# An antibody Fv against a bacterial DUF503 protein

The surface this antibody covers on its target, a bacterial DUF503 domain-containing protein, comprises parts of two helices, a short loop and the strand that follows it.

Target: MFFTVVEFELGIPGSKTLKDKRKVVLSVITRLKSRYNIAIAEERKDERAERARFYFVTLNSSERELDSTLSKIEDYLSNLPNAVLLSYQRESMLIEEF

Starting Fv: VH: QVQLQQSGADLVRPGASVKLSCTASGFTLDTGTLHWVKQRPEQGLEWIGRILLFNGKAKYAPKFQDKATLTADTSSNTAYLQLSSLTSEDTAVYYCGRNIPFESWGQGTTLTVSS VL: DIVMTQSQKLMSTSVGDRVSITCKASQIIDDELAWYQQKPGQSPKPLIYLASTRNTGVPDRFTGSGSGTDFTLTINNVQSDDLADYFCLQYFQTPLTFGAGTKLELK

One helix presents Arg31 and Arg35; the other presents Ser71, Glu74, Asp75, Tyr76, Ser78 and Asn79. Leu80 and Pro81 lead toward the strand, Val84 to Tyr88. Antibody residues are marked heavy or light and numbered sequentially along each chain; unmarked residues belong to the target.

All structures and outcomes here come from prediction, and real binding may differ. Each mutant is compared with the template, the best design up to that point.

## Heavy I100G

Heavy Ile100, in CDR-H3, only grazes Asn79. Following I100G, the antibody is predicted to bind more tightly, and this mutant becomes the template.

The glycine lies lightly against Ser78 through Pro81. Light Leu50 gains Pro81 and light Thr94 hydrogen-bonds to Asp75, while heavy Thr31 loses Val84 and heavy Phe102 loses Asn79 and Leu80. Removing a branched side chain probably lets the Fv settle differently.

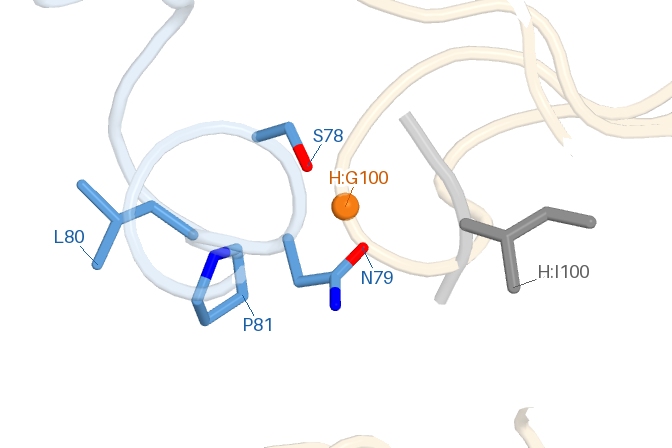
Heavy I100G by Ser78 to Pro81, with the old binder laid onto the new pose (old side chain gray, new orange, target residues blue). In every panel, a dashed line is a polar contact in that particular model; some don't hold up in repeat predictions, and the text doesn't count them.

## Light E32D

Light Glu32, in CDR-L1, forms salt bridges with Arg31 and Arg35 and rests against Tyr76. The binding prediction for E32D is essentially unchanged, so the template stands.

Aspartate keeps both bridges but loses Tyr76, suggesting that charge matters more than reach.

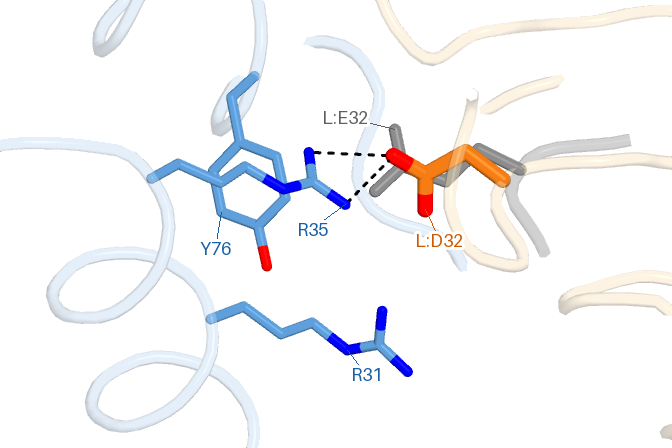
Light E32D beside Arg31, Arg35 and Tyr76.

## Heavy K59Y

Heavy Lys59, in CDR-H2, hydrogen-bonds to Ser71 and lies against Asp75, forming a salt bridge. The K59Y mutant is dropped, with far weaker predicted binding.

Tyrosine finds no lasting partner. A rigid, neutral ring seems a poor substitute for a flexible amine reaching toward a carboxylate.

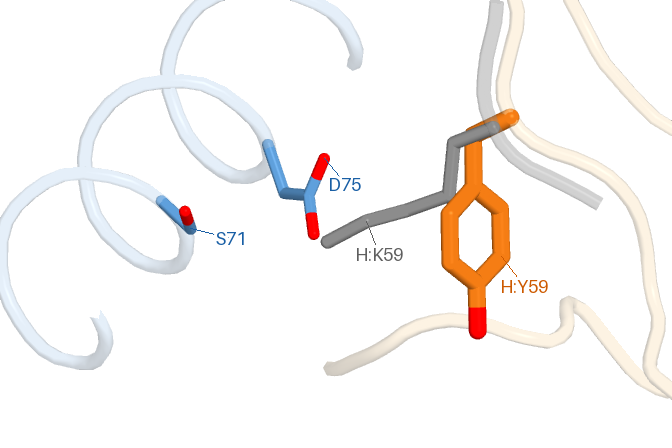
Heavy K59Y beside Ser71 and Asp75.

## Heavy P101V

Heavy Pro101, in CDR-H3, sits against Asn79. With P101V, the antibody should bind about as tightly as the template, which is retained.

Valine contacts Pro81 instead, apparently an even trade between small nonpolar side chains.

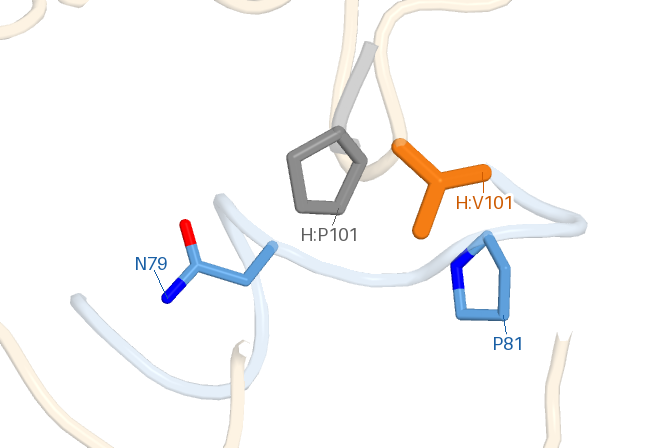
Heavy P101V with Asn79 and Pro81.

## Light E32K

This replacement reverses the charge of light Glu32, the partner of Arg31, Arg35 and Tyr76. Predicted binding is greatly weakened, and the template stays.

The model cannot place the mutant reliably. Repulsion between the lysine and both arginines is a likely cause.

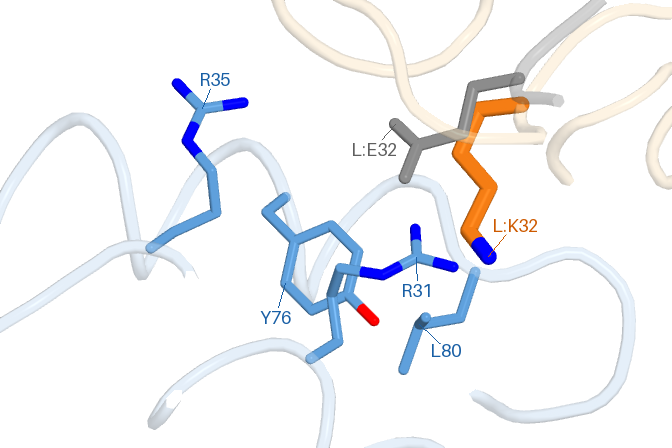
Light E32K with Arg31, Arg35, Tyr76 and Leu80.

## Heavy G100N/P101I

Heavy Gly100 skims Ser78 through Pro81, and heavy Pro101 contacts Asn79. The double mutant is rejected, as it is expected to bind far worse.

The asparagine lies against Ser78, Asn79 and Leu80 and hydrogen-bonds to their backbone, while the isoleucine meets Pro81. These added contacts do not explain the loss. Crowding or loop strain is possible, but neither replacement can be singled out.

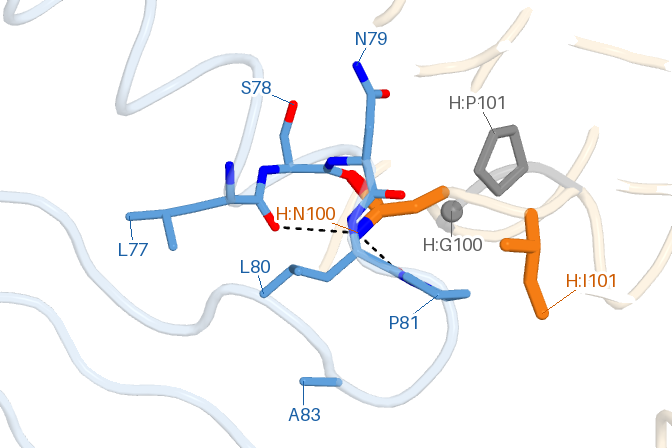
Heavy G100N/P101I against Leu77 to Pro81 and Ala83.

## Light D31Y/E32I

Light Asp31 pairs with Arg31, and light Glu32 with both arginines while touching Tyr76. After D31Y/E32I, the antibody is predicted to bind less tightly, so neither is kept.

The Fv adopts a different pose, with the tyrosine against Lys23, hydrogen-bonding to its backbone, and the isoleucine on Asn82. Losing two acids together probably removes an anchor for the original orientation.

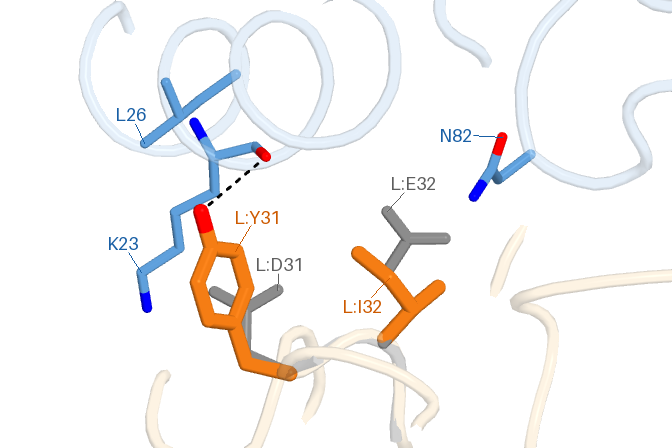
Light D31Y/E32I near Lys23, Leu26 and Asn82, with the old binder laid onto the new pose.

## Light E32G

Here light Glu32 gives up the side chain that reaches Arg31, Arg35 and Tyr76. Computed binding falls far below the template's, and the mutant is discarded.

Glycine makes no persistent contact. Since it introduces no positive charge, simply losing the glutamate appears costly, perhaps compounded by a looser loop.

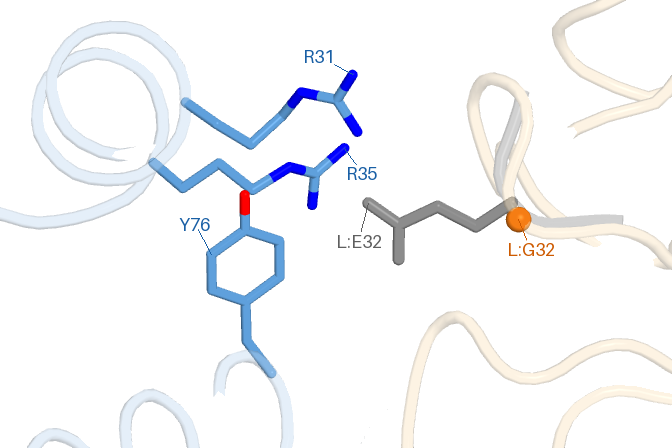
Light E32G opposite Arg31, Arg35 and Tyr76.

## Heavy K59H/N99D

Heavy Lys59 engages Ser71 and Asp75, while heavy Asn99, in CDR-H3, just brushes Val84. This mutant is dropped, with much poorer predicted binding.

Histidine touches and hydrogen-bonds to Asp75, but the salt bridge and Ser71 bond are gone. The aspartate still brushes Val84, and light Tyr91 gains Pro81. Losing the lysine's charge would fit the K59Y result, although N99D may contribute.

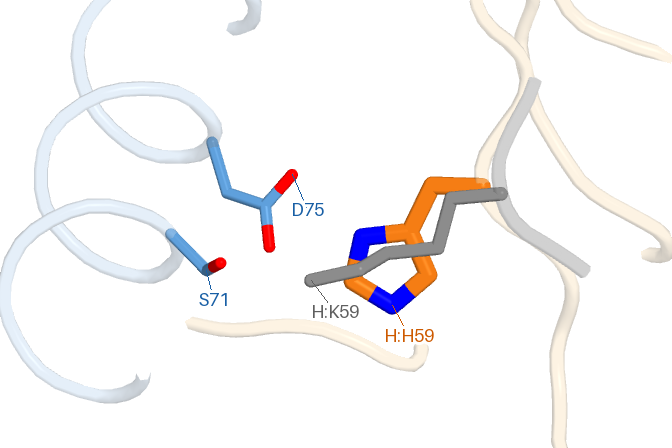
Heavy K59H beside Ser71 and Asp75.

## Light Q93S/T94N

In CDR-L3, light Gln93 has no consistent target contact, and light Thr94 hydrogen-bonds to Asp75. With Q93S/T94N, the antibody is expected to bind more tightly, and both replacements enter the template.

The serine also stays clear of the target. The asparagine lies against Asp75 and hydrogen-bonds to both it and Asn79, while heavy Lys59 loses its packing against Asp75. An amide linking two helix residues is a plausible benefit, though the replacements are not tested separately.

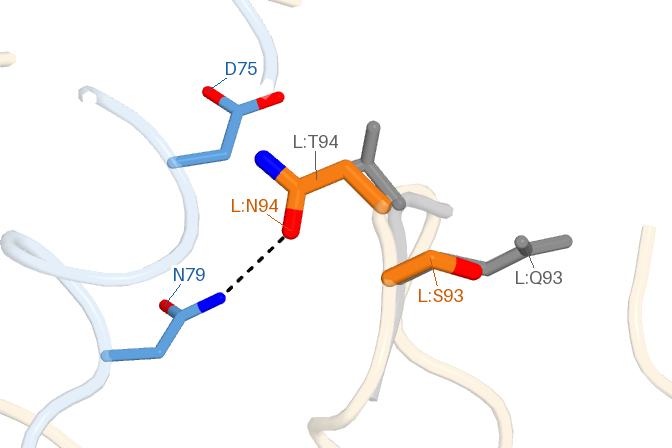
Light Q93S/T94N with Asp75 and Asn79.

## Heavy R50L/F54P

In CDR-H2, heavy Arg50 now forms salt bridges with Glu74 and Asp75, and heavy Phe54 covers Leu85 through Tyr88. The prediction for R50L/F54P is weaker binding, so the template stands.

Leucine only grazes Ser78 and Asn79, and proline reaches just Leu86. Heavy Gly32 and heavy Thr33 lose hydrogen bonds to the backbone of Leu85 and Ser78, respectively, and heavy Leu52 leaves Glu74 as heavy Lys59 comes against it. Lost charge pairing and lost strand coverage could both matter.

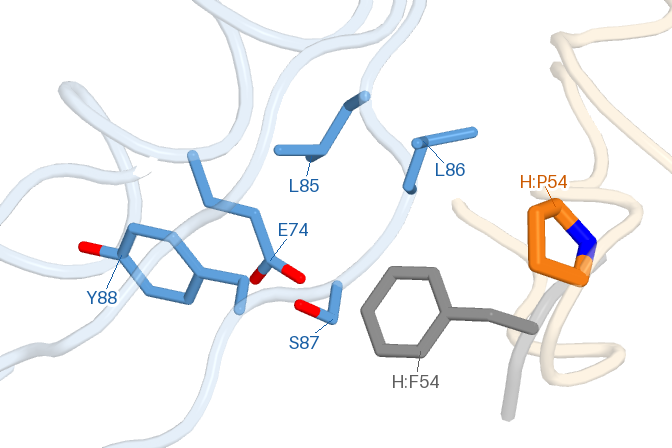
Heavy F54P with Glu74 and Leu85 to Tyr88.

## Light E32L

Light Glu32, paired with both arginines and touching Tyr76, is exchanged for a similarly sized hydrocarbon. The mutant is set aside, as it is predicted to bind worse.

Leucine keeps Tyr76 but forms no salt bridges. Aspartate does the reverse without penalty, which points to the carboxylate as the important feature.

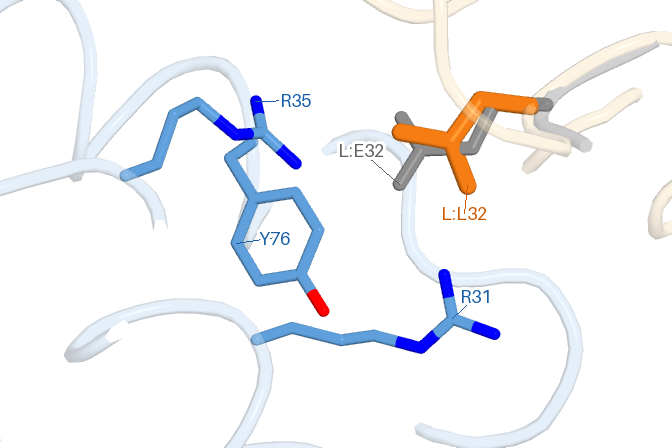
Light E32L beside Arg31, Arg35 and Tyr76.

## Heavy F54L/light D31L

Heavy Phe54 spans Leu85 through Tyr88, and light Asp31 pairs with Arg31. Following these replacements, modelled binding is far weaker, and neither is carried forward.

Heavy Leu54 reaches only Leu85, and light Leu31 has no stable partner, though heavy Lys59 regains its packing against Asp75. Two separate parts of the interface suffer at once, so the cost cannot be apportioned.

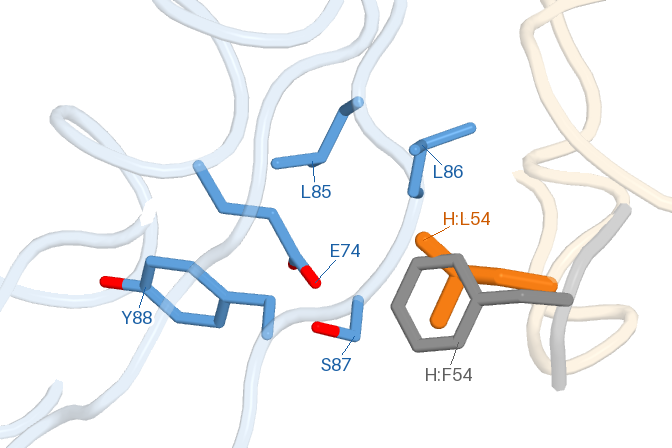
Heavy F54L with Glu74 and Leu85 to Tyr88.

## Heavy G100P/light E32D

Heavy Gly100 skims Ser78 through Pro81, while light Glu32 holds both arginines and Tyr76. Predicted binding is weakened relative to the template, which remains in place.

The aspartate keeps both bridges, and the proline presses against Asn79. Heavy Thr33 trades its hydrogen bond to the Ser78 backbone for simple packing, and light Tyr91 loses Asn79. Since E32D alone is neutral on the earlier template, the proline, with its bulk and restricted backbone, is the likelier cause.

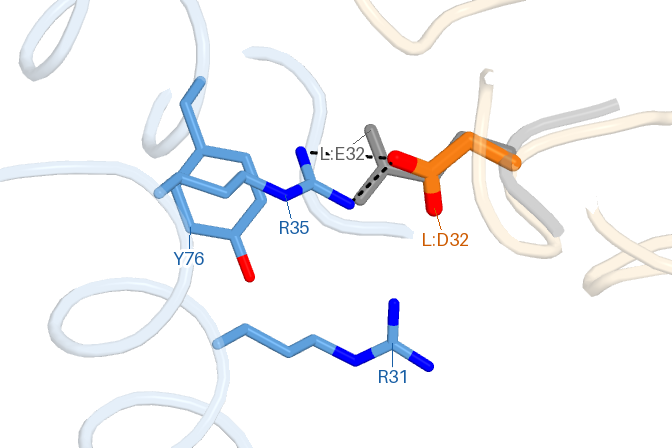
Light E32D with Arg31, Arg35 and Tyr76.

## Heavy F54T/G100D

Heavy Phe54 covers the strand from Leu85 to Tyr88, and heavy Gly100 lies by Ser78 through Pro81. This mutant is rejected, with far worse computed binding.

No trustworthy pose emerges, so contacts cannot explain the result. Threonine may cover too little strand, and aspartate may bring an unpaired charge against the end of the helix.

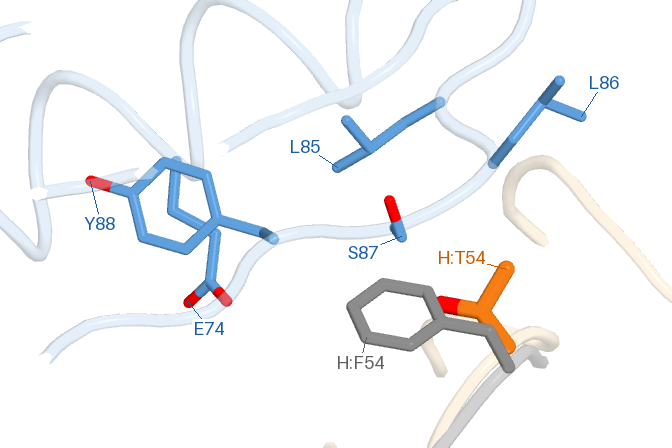
Heavy F54T near Glu74 and Leu85 to Tyr88, with the mutant laid onto the earlier design's pose.

## Light Y49A

Light Tyr49, a framework residue, rests on Pro81. With Y49A, the antibody is expected to bind about as tightly as before, and the template keeps its tyrosine.

Alanine still touches Pro81, while heavy Pro101, which contacts Pro81 in this template, switches to Asn79. The aromatic ring appears dispensable.

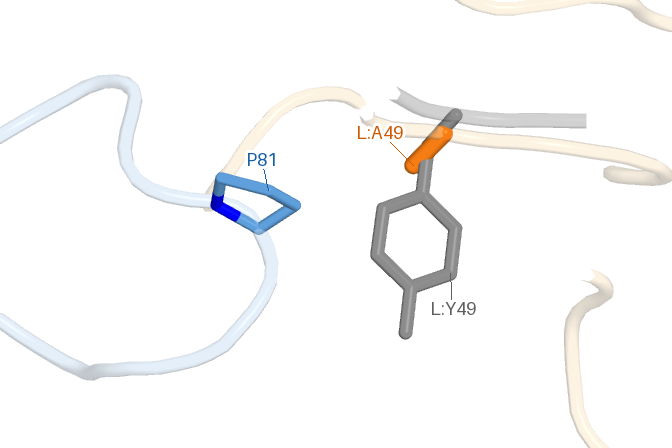
Light Y49A beside Pro81.

## Light L96P

Light Leu96, in CDR-L3, has only glancing contact with Asn79. Predicted binding for L96P is about the same, so it is not adopted.

Proline is equally marginal against Asn79, suggesting that neither residue contributes much directly.

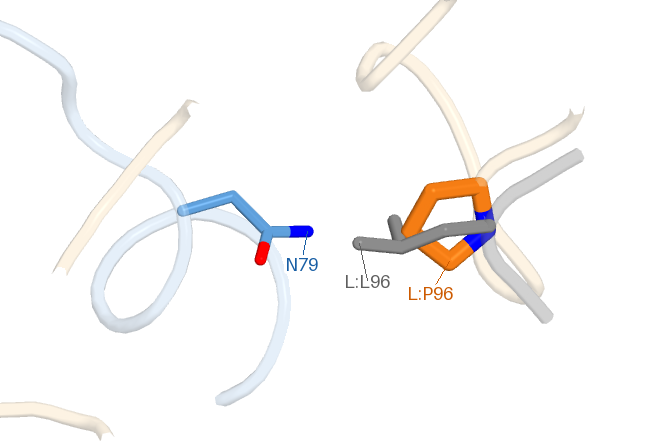
Light L96P near Asn79.

## Heavy P101G/light L96F

Heavy Pro101 sits on Pro81, and light Leu96 grazes Asn79. The double mutant is dropped, as it is predicted to bind far worse.

Glycine merely brushes Leu80 and Pro81, while phenylalanine presses against Asn79. Light Leu50 loses Pro81, light Tyr91 loses Asn79, and heavy Thr33 exchanges its Ser78 hydrogen bond for packing; heavy Lys59 regains packing against Asp75. A looser CDR-H3, an oversized ring or both may unsettle the interface.

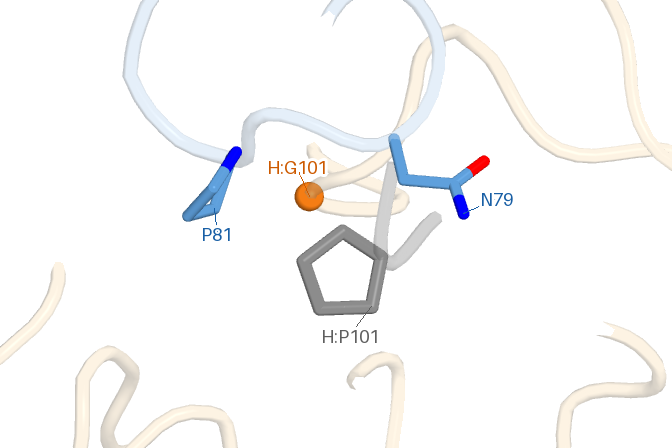
Heavy P101G with Asn79 and Pro81.

## The resulting design

The best design carries heavy I100G and light Q93S/T94N. It is predicted to bind far better than the starting Fv, with a confidently modelled interface.

Final Fv: VH: QVQLQQSGADLVRPGASVKLSCTASGFTLDTGTLHWVKQRPEQGLEWIGRILLFNGKAKYAPKFQDKATLTADTSSNTAYLQLSSLTSEDTAVYYCGRNGPFESWGQGTTLTVSS VL: DIVMTQSQKLMSTSVGDRVSITCKASQIIDDELAWYQQKPGQSPKPLIYLASTRNTGVPDRFTGSGSGTDFTLTINNVQSDDLADYFCLQYFSNPLTFGAGTKLELK

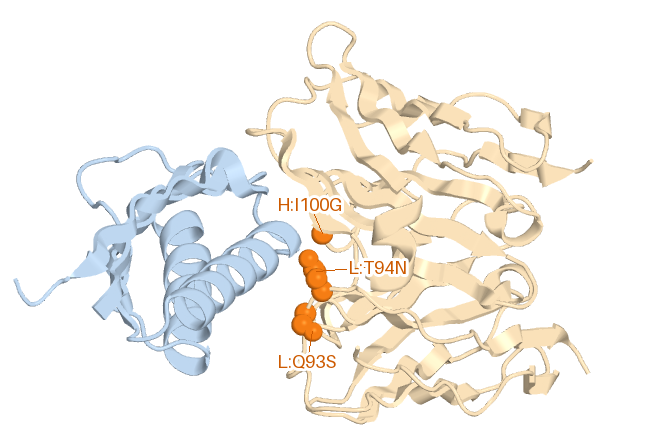
The final complex, with the target pale blue, the binder pale orange and side chains that differ from the start as orange spheres.

## What this target wants

The predictions favor complementary charge on both helices. Arg31 and Arg35 meet the acids at light 30, 31 and 32, with the clearest evidence at light 32, where glutamate or aspartate serves. Glu74 and Asp75 meet heavy Arg50, Lys57 and Lys59, of which Lys59 has the strongest support. Beside them, light Asn94, introduced with light Ser93, links Asp75 and Asn79.

Around Ser78 to Pro81, the model prefers glycine at heavy 100 and accepts proline or valine at heavy 101, while light 49 and 96 tolerate smaller residues. Along the strand, heavy Gly32 pairs with the Leu85 backbone, and the broad ring of heavy Phe54 looks worth keeping, although it is only ever replaced alongside another residue.

The predictions argue against neutralizing or reversing the paired charges, adding bulk at heavy 100 and shrinking heavy 54. Extra contacts alone do not ensure better predicted binding.